# Mutating an antibody Fv against ribosomal protein uS8

The target is small ribosomal subunit protein uS8 from Nitrosopumilus maritimus: MPATNILANLFVTLYNNETRRKGECTILPTSKLGIEVLKTLQKDGYIGEFEHIDDKRGGKFKIKLLAKITKCGAISPRFKVKTDEFNNWEQQYLPAYDRGMLLVTTNQGVMSHHEATQKGIGGFLIGYVY

The starting antibody Fv is: VH: EVQLVQSGAEVKKPGSSVKVSCKASGGTFSDYAMSWVRQAPGQGLEWMGGIIPFDGYTNYAQKFQGRVTITADESTSTAYMELSSLRSEDTAVYYCARIDLKKRSFDSWGQGTLVTVSS VL: NFMLTQPHSVSESPGKTVTISCTRSSGNIKNGYVYWYQQRPGSAPTTVIYRYSNRPSGVPDRFSGSIDSSSNSASLTISGLKTEDEADYYCQSFDRGIREYVFGGGTKLTVL

Predicted complex (target, then binder):
Amino acid sequence: MPATNILANLFVTLYNNETRRKGECTILPTSKLGIEVLKTLQKDGYIGEFEHIDDKRGGKFKIKLLAKITKCGAISPRFKVKTDEFNNWEQQYLPAYDRGMLLVTTNQGVMSHHEATQKGIGGFLIGYVY
Amino acid sequence: EVQLVQSGAEVKKPGSSVKVSCKASGGTFSDYAMSWVRQAPGQGLEWMGGIIPFDGYTNYAQKFQGRVTITADESTSTAYMELSSLRSEDTAVYYCARIDLKKRSFDSWGQGTLVTVSS
Amino acid sequence: NFMLTQPHSVSESPGKTVTISCTRSSGNIKNGYVYWYQQRPGSAPTTVIYRYSNRPSGVPDRFSGSIDSSSNSASLTISGLKTEDEADYYCQSFDRGIREYVFGGGTKLTVL
Repeated sequence: MPATNILANLFVTLYNNETRRKGECTILPTSKLGIEVLKTLQKDGYIGEFEHIDDKRGGKFKIKLLAKITKCGAISPRFKVKTDEFNNWEQQYLPAYDRGMLLVTTNQGVMSHHEATQKGIGGFLIGYVY
Repeated sequence: EVQLVQSGAEVKKPGSSVKVSCKASGGTFSDYAMSWVRQAPGQGLEWMGGIIPFDGYTNYAQKFQGRVTITADESTSTAYMELSSLRSEDTAVYYCARIDLKKRSFDSWGQGTLVTVSS
Repeated sequence: NFMLTQPHSVSESPGKTVTISCTRSSGNIKNGYVYWYQQRPGSAPTTVIYRYSNRPSGVPDRFSGSIDSSSNSASLTISGLKTEDEADYYCQSFDRGIREYVFGGGTKLTVL
């Protein structure tokens, strides 16, 4: 499965389970990129603890949901973004400058656009959450 | 056209709390970010924090973290700002302001509420 | 964390042009859109420029905004000054690093 399809599945599953007010959800298959996205979501408090379960087939995530996600999704195509270009993308995907985050894959890993700005690095947009 | 009407002026003693209301009319309340901005006499504008009513998300300036609480009541289309542990330097006009969805500017402002903190 | 620094006051005669600067102390001026607000005495602010250089409906075209990356600043220019332009002017941006809206210190414009 292409990485873009894996991310789209991850975000759709998170969104659907949050909308149904579930306390947890399971996402499969896993990926290195998926782990980095979940760590970023956890760091900013959108999800709780998650567990990577090796089931010998591609693995799965068990994720504690916190009812903190109003909406999330993958961004396709993965637009290249410089540090001075986040304003436009914030306006397109987020409801306010101080609400939510864009997920950016960079040469230092996946991070929020807030952290990317602090570090002065650009990358590619892969998703959003708020 | 959105109009924001705030509660009246208040005189408070140091150490007490104040709660200012901001009632919105003429539009959708829950979709718009609402901020509180204060202005001490003869001084500039200072952002304190805000709320997005549709999910209750709040964000506070670090300077006010721990002293400010912002809430919203969708049924009355009213936002509230409570500032605790008041000091004389908290004497200011407190504005509520609504952020435009597309421009992202503070485009609708309440009339302001003077809070005077004195012994 | 960054600050937006404005001159404390400017003055100019009716019919002339004034420029009010807004200098960002750290990070690139392009990292956050700059907005400009006019505040007349006793009144709440009103928007005169959004997203660096755009005018809201009802704001005269003698108000203009610009940025200069080399000085890391934004500017509000008011041409054909009128006495009703006498007001305090604030620039504002968003600090993505701390998730805060940041106002400049304000500039008092006096029109003779």

The site centers on a target loop running from L94 to R99, flanked by polar helical residues such as N87, Q91, H114 and T117. Binder residues carry H: or L: for the heavy or light chain, and target residues have no prefix. Numbering is sequential along each chain.

All structures and binding changes here are computed predictions, not measurements.

## H:K102L/L:Y33T/L:R51H

Problem: L:Y33 rests against N87 and Q91, while H:K102 and L:R51 only graze Q91. Is this a gain-of-affinity combination?

Solution: No, predicted affinity falls sharply, and the starting design stays. L:T33 touches N87 and Y97, L:H51 hydrogen-bonds to Q91, and H:L102 remains peripheral. Losing the tyrosine's cover over Q91 may hurt, but heavy-chain contacts with T70 also vanish, and no mutation can be singled out.

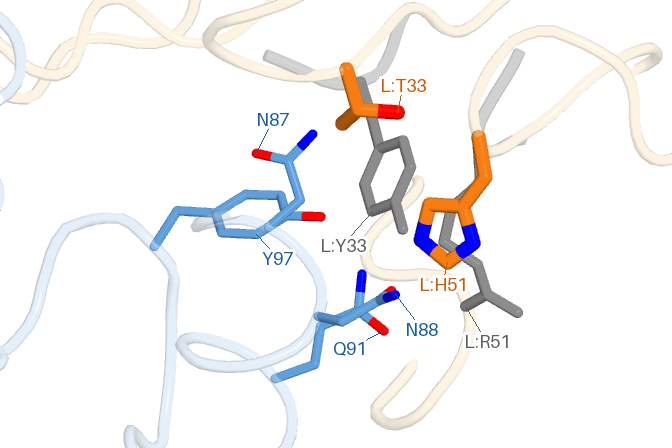
L:Y33T and L:R51H near N87, Q91 and Y97, with old side chains gray, new ones orange and target residues blue. Only one of the repeated predictions is pictured each time, with dashes for its possible hydrogen bonds; the description keeps to bonds found in a majority of the models.

## H:Y57F/L:F94Y/L:R99K

Problem: H:Y57 hydrogen-bonds to the D98 backbone, L:F94 lies against Y97 and D98, and L:R99 makes a salt bridge with D44 and a hydrogen bond to H114. Does this variant weaken or strengthen the association?

Solution: It weakens the predicted association and is dropped. L:Y94 gains a hydrogen bond to the Y97 backbone, while H:F57 and L:K99 keep their packing but lose their polar bonds. Which change costs most is unclear.

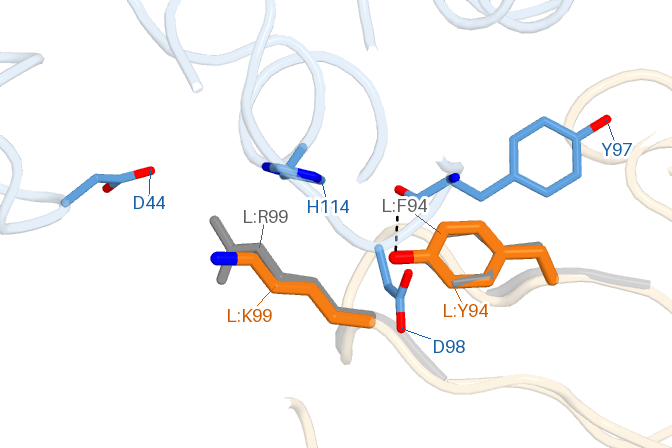
L:R99K and L:F94Y with D44, Y97, D98 and H114.

## H:A33K

Problem: H:A33, in CDR-H1, hardly reaches A96. Is lysine tolerated without loss of affinity?

Solution: Yes, predicted affinity is about unchanged, so the starting design stays. The lysine forms a salt bridge with D98, but contacts with T70 and a hydrogen bond from H:R104 to Q91 disappear, perhaps canceling the gain.

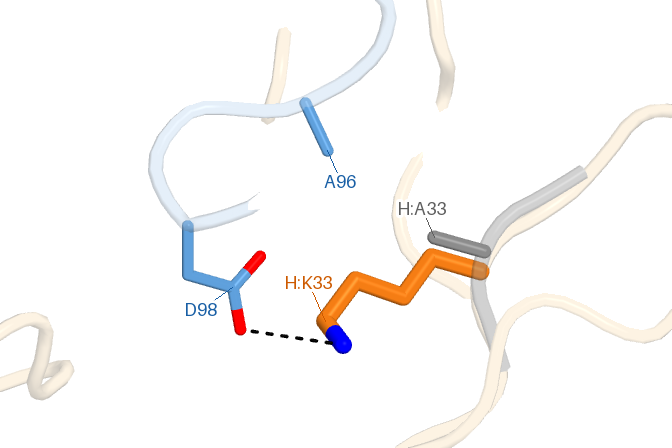
H:A33K beside A96 and D98.

## H:Y57E/L:G32S/L:Y101E

Problem: H:Y57 contacts D98 and R99, L:Y101 contacts Y97 and D98, and L:G32 skims N87. Is binding worse or better with these mutations?

Solution: Far worse in the prediction, and the variant is discarded. It cannot be placed reliably on the target, so its contacts are unknown. Replacing two aromatic rings with carboxylates beside acidic D98 plausibly exchanges packing for repulsion.

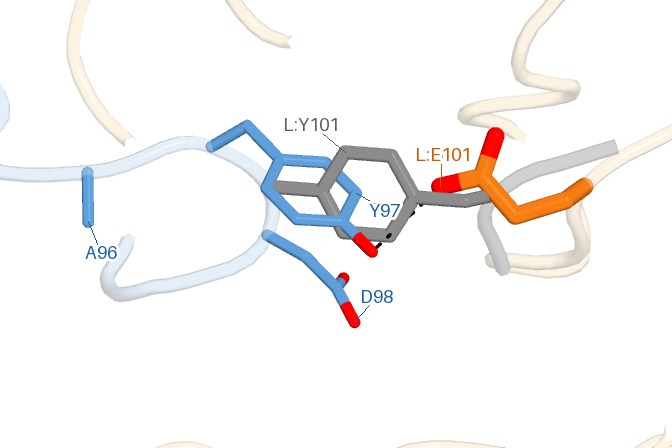
L:Y101E with A96, Y97 and D98.

## H:A33K/H:I52F/H:K102N

Problem: H:I52, in CDR-H2, leans on target R99, while H:A33 and H:K102 just brush A96 and Q91, respectively. What is the verdict on this trio?

Solution: Beneficial for predicted binding, making it the best design so far. H:K33 pairs with D98, H:F52 spreads across P95, A96 and R99, and L:Y101 gains a hydrogen bond to D98. H:N102 still makes little contact.

Since the lysine alone is neutral, the gain seems to need at least one of its companions. The broad phenyl ring is a plausible contributor, because proline and alanine offer it nonpolar surface, but it is not tested separately.

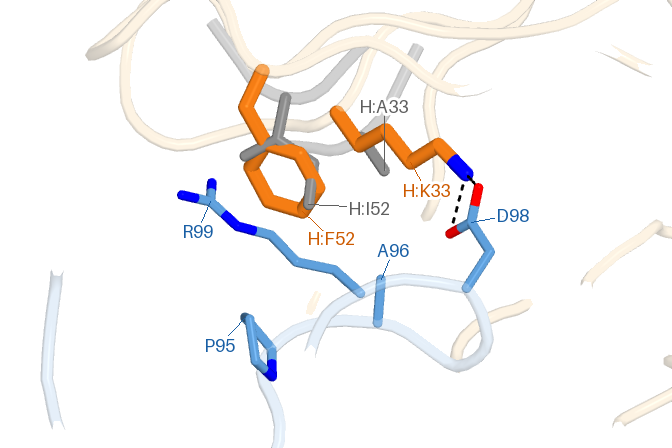
H:I52F and H:A33K with P95, A96, D98 and R99.

## L:N31H/L:Y35V/L:F94R

Problem: L:N31 touches T117, L:Y35 hydrogen-bonds to and presses against Y97, and L:F94 meets Y97 and D98. Would this variant lose its grip?

Solution: Yes, its predicted grip loosens greatly, and it is set aside. No trustworthy binding arrangement emerges. One possible cause is the removal of two aromatic neighbors of Y97 at once.

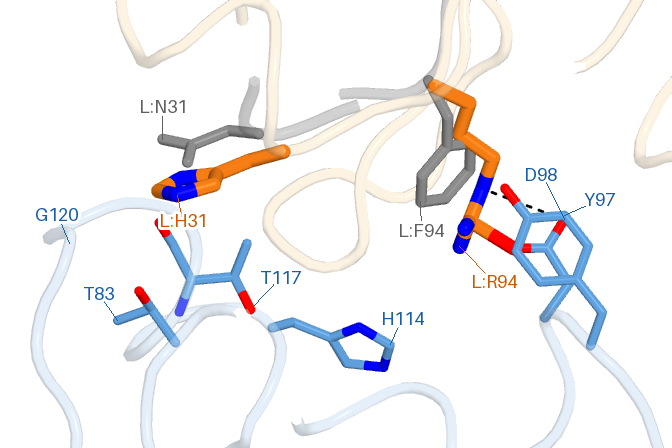
L:F94R and L:N31H near Y97, D98 and T117, with the old binder overlaid on the new pose.

## H:L101I/L:R96H

Problem: H:L101 has no lasting target contact. L:R96, in CDR-L3, forms a salt bridge with E90, hydrogen-bonds to N87 and T117, and lies along H113 and H114. Is this a gain-of-affinity pair?

Solution: Yes, predicted affinity improves, and both mutations carry forward. L:H96 hydrogen-bonds to H114 and nestles against H114 and T117, while H:I101 stays off the target. The compact ring may fit this helix well enough to outweigh the lost salt bridge, though an indirect effect of H:I101 is also possible.

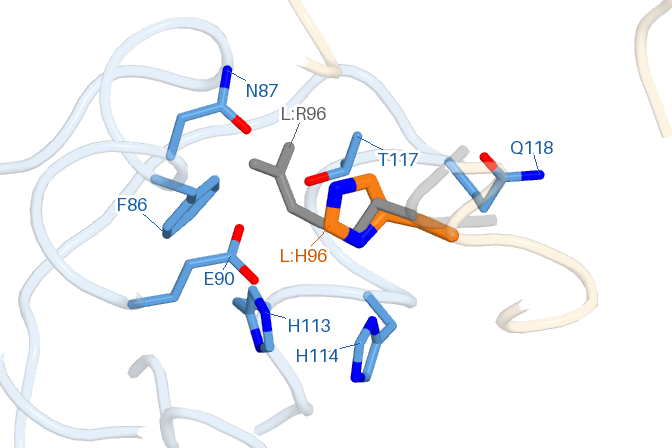
L:R96H among N87, E90, H113, H114 and T117.

## H:F52Y/L:R51Q/L:F94K

Problem: H:F52 covers P95, A96 and R99, L:R51 grazes Q91, and L:F94 adjoins Y97 and D98. Does this variant weaken or strengthen the association?

Solution: It greatly weakens the computed association and is rejected. H:Y52 hydrogen-bonds to D98 and the Y97 backbone but leaves P95. L:K94 stays by Y97 and D98, and L:Q51 makes no stable contact. The binder shifts and loses hydrogen bonds elsewhere, suggesting that the new bonds come at the expense of overall fit.

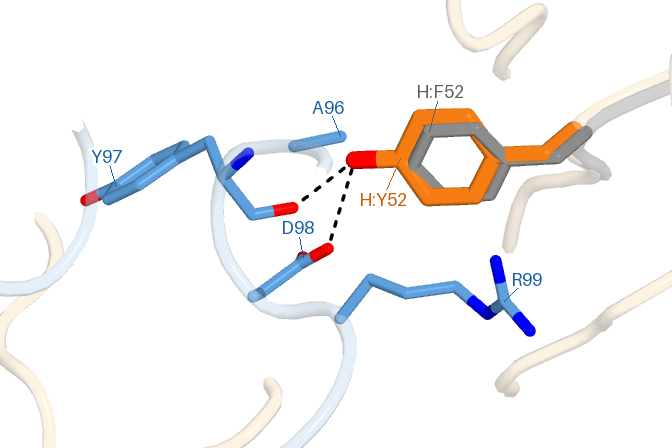
H:F52Y with A96, Y97, D98 and R99, with the old binder overlaid on the new pose.

## H:K33R/L:F94H

Problem: H:K33 forms a salt bridge with D98, and L:F94 packs against Y97 and D98. Are these mutations tolerated without loss of affinity?

Solution: No, predicted affinity drops, and neither is kept. H:R33 turns to P95, while L:H94 hydrogen-bonds to E90 and still touches Y97. Both let go of D98, which may explain the loss. Keeping a charge does not guarantee keeping its partner.

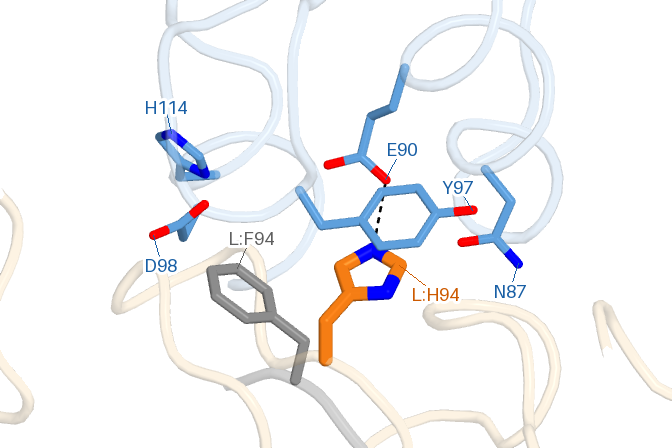
L:F94H near E90, Y97 and D98.

## H:R104I/L:G32Y/L:Y33S

Problem: H:R104, in CDR-H3, hydrogen-bonds to the backbones of Q91 and L94 and touches Y97. L:G32 skims N87, and L:Y33 engages N87 and N88. Is binding worse or better with this variant?

Solution: Slightly worse, as modeled, so the best design so far stands. H:I104 loses steady contact, but L:Y32 hydrogen-bonds to Q118 and the T117 backbone, L:S33 to N87, and nearby H:K103 to the Q91 backbone. These replacements may cushion the loss of the arginine.

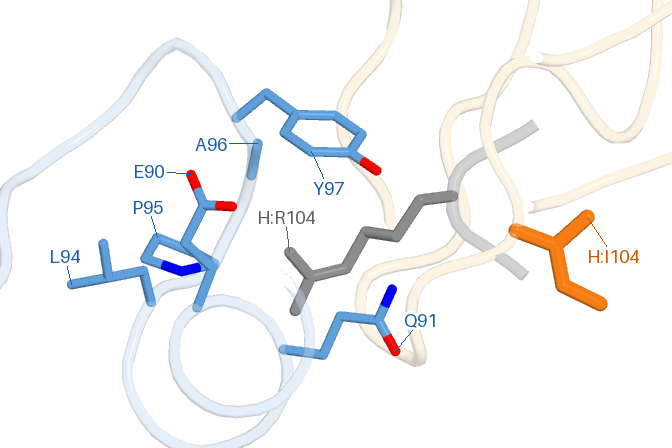
H:R104I with Q91, L94, P95 and Y97.

## L:K30V/L:R99L

Problem: L:K30 rests on D84, and its backbone hydrogen-bonds to N87. L:R99 pairs with D44 and touches H114. What is the verdict on these two mutations?

Solution: Detrimental to predicted binding, so the pair is dropped. L:V30 and L:L99 still meet D84 and H114, respectively, but neither retains its polar bond. This variant alone cannot separate the two effects.

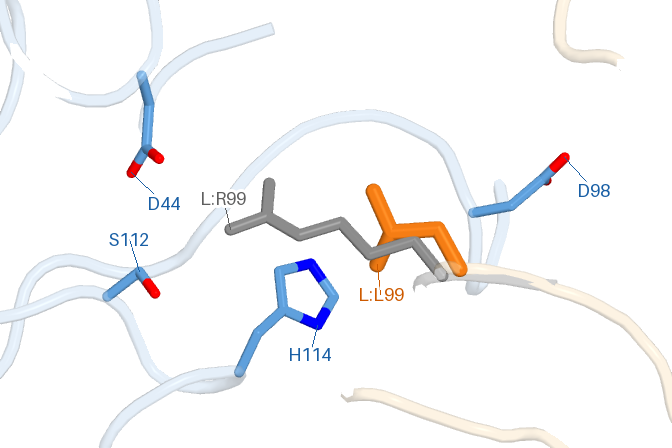
L:R99L with D44, D98, S112 and H114.

## L:R99L

Problem: Now only L:R99, the partner of D44 and H114, changes. Would this variant lose its grip?

Solution: No, its predicted grip stays about the same, and the arginine is retained. Leucine keeps the H114 contact without the D44 salt bridge, so that bridge appears dispensable. This points to L:K30V, alone or in combination, as the source of the previous loss.

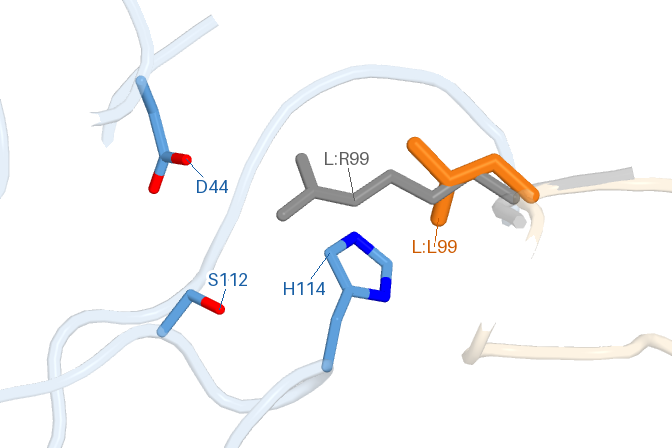
L:R99L beside D44, S112 and H114.

## H:R104W

Problem: H:R104 lies against Q91 and Y97 while hydrogen-bonding to the Q91 and L94 backbones. Is tryptophan a gain-of-affinity substitution?

Solution: No, it reduces predicted affinity and is not adopted. The indole touches E90, Q91 and the stretch from L94 to Y97, but the backbone bonds are gone. Arginine can donate hydrogen bonds to several carbonyls at once, and wider packing apparently does not make up for that here.

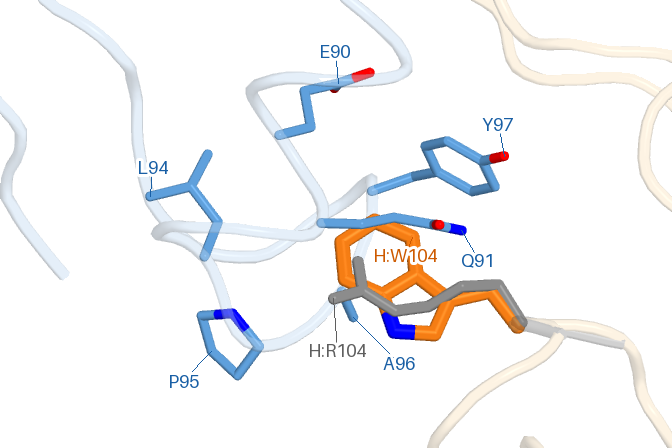
H:R104W among E90, Q91, L94, P95, A96 and Y97.

## L:G32A

Problem: L:G32, in CDR-L1, has only a glancing contact with N87. Does alanine weaken or strengthen the association?

Solution: It slightly strengthens the predicted association, giving a new best design so far. Alanine also just grazes N87, so the contacts do not explain the gain. It might steady the loop, since alanine allows fewer backbone shapes than glycine.

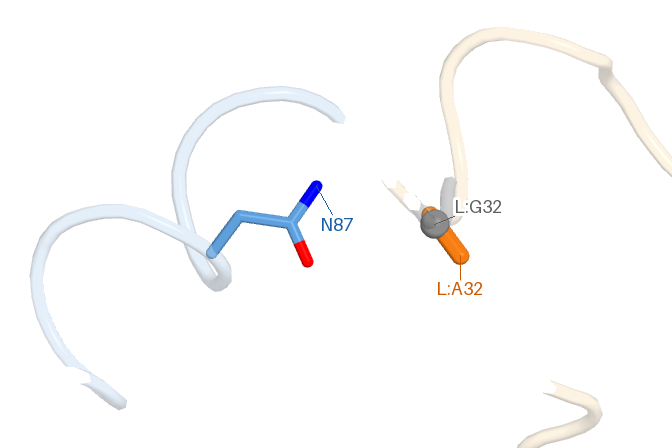
L:G32A next to N87.

## L:N31L/L:R99K

Problem: L:N31 sits against T117, and L:R99 contacts D44 and H114. Is this pair tolerated without loss of affinity?

Solution: No, predicted affinity declines, and the pair is discarded. L:L31 touches T83 as well as T117, L:K99 keeps only H114, and H:F52 slips from A96 and R99. Because L:R99L gives up the D44 bridge harmlessly, that loss alone is an unlikely explanation. Leucine may be a poor match for the polar surroundings of L:31.

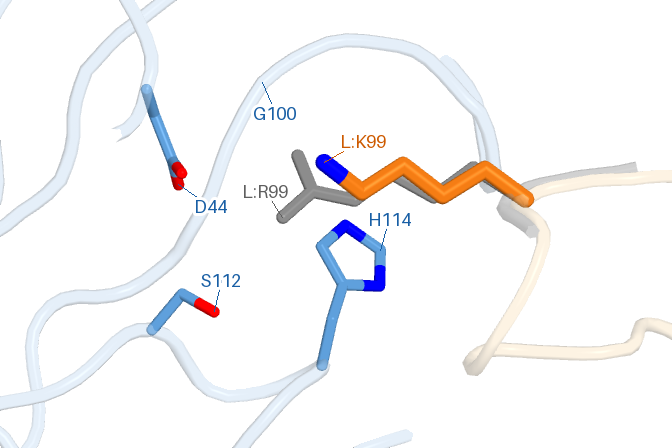
L:R99K with D44, S112 and H114.

## The resulting design

The overall best carries H:A33K/H:I52F/H:L101I/H:K102N/L:G32A/L:R96H. It is predicted to bind far better than the start, with a confidently modeled interface.

Its sequence is: VH: EVQLVQSGAEVKKPGSSVKVSCKASGGTFSDYKMSWVRQAPGQGLEWMGGIFPFDGYTNYAQKFQGRVTITADESTSTAYMELSSLRSEDTAVYYCARIDINKRSFDSWGQGTLVTVSS VL: NFMLTQPHSVSESPGKTVTISCTRSSGNIKNAYVYWYQQRPGSAPTTVIYRYSNRPSGVPDRFSGSIDSSSNSASLTISGLKTEDEADYYCQSFDHGIREYVFGGGTKLTVL

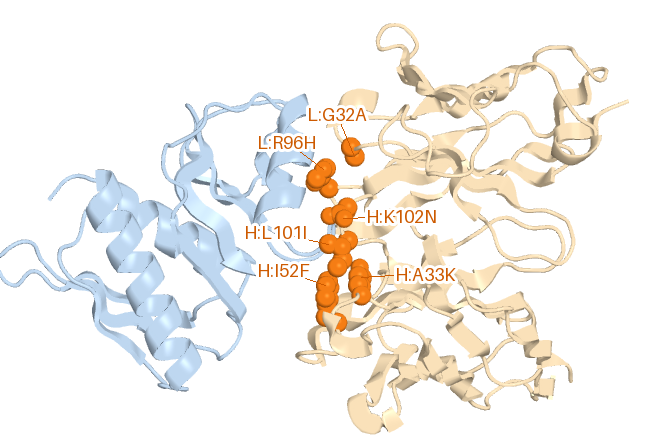
The whole complex, with the target pale blue, the binder pale orange and mutated side chains as orange spheres.

## What this target wants

The predictions favor aromatic side chains around the target's P95 to R99 stretch: H:F52, H:Y57, L:Y35, L:F94 and L:Y101. Polar partners complete the fit, with H:K33 and H:N59 at D98, H:D55 at T70 and R99, and H:R104 donating hydrogen bonds to the Q91 and L94 backbones.

Along the helices, they favor histidine at L:96, tested only alongside H:L101I, and lean slightly toward alanine at L:32. L:K30 and L:Y33 look worth keeping, whereas L:99 accepts leucine as well as arginine.

They argue against adding acids beside D98, stripping rings from around Y97, or trading the hydrogen bonds of H:R104 for bulk. Every variant replacing L:F94 is also predicted to bind worse, although each carries other mutations too.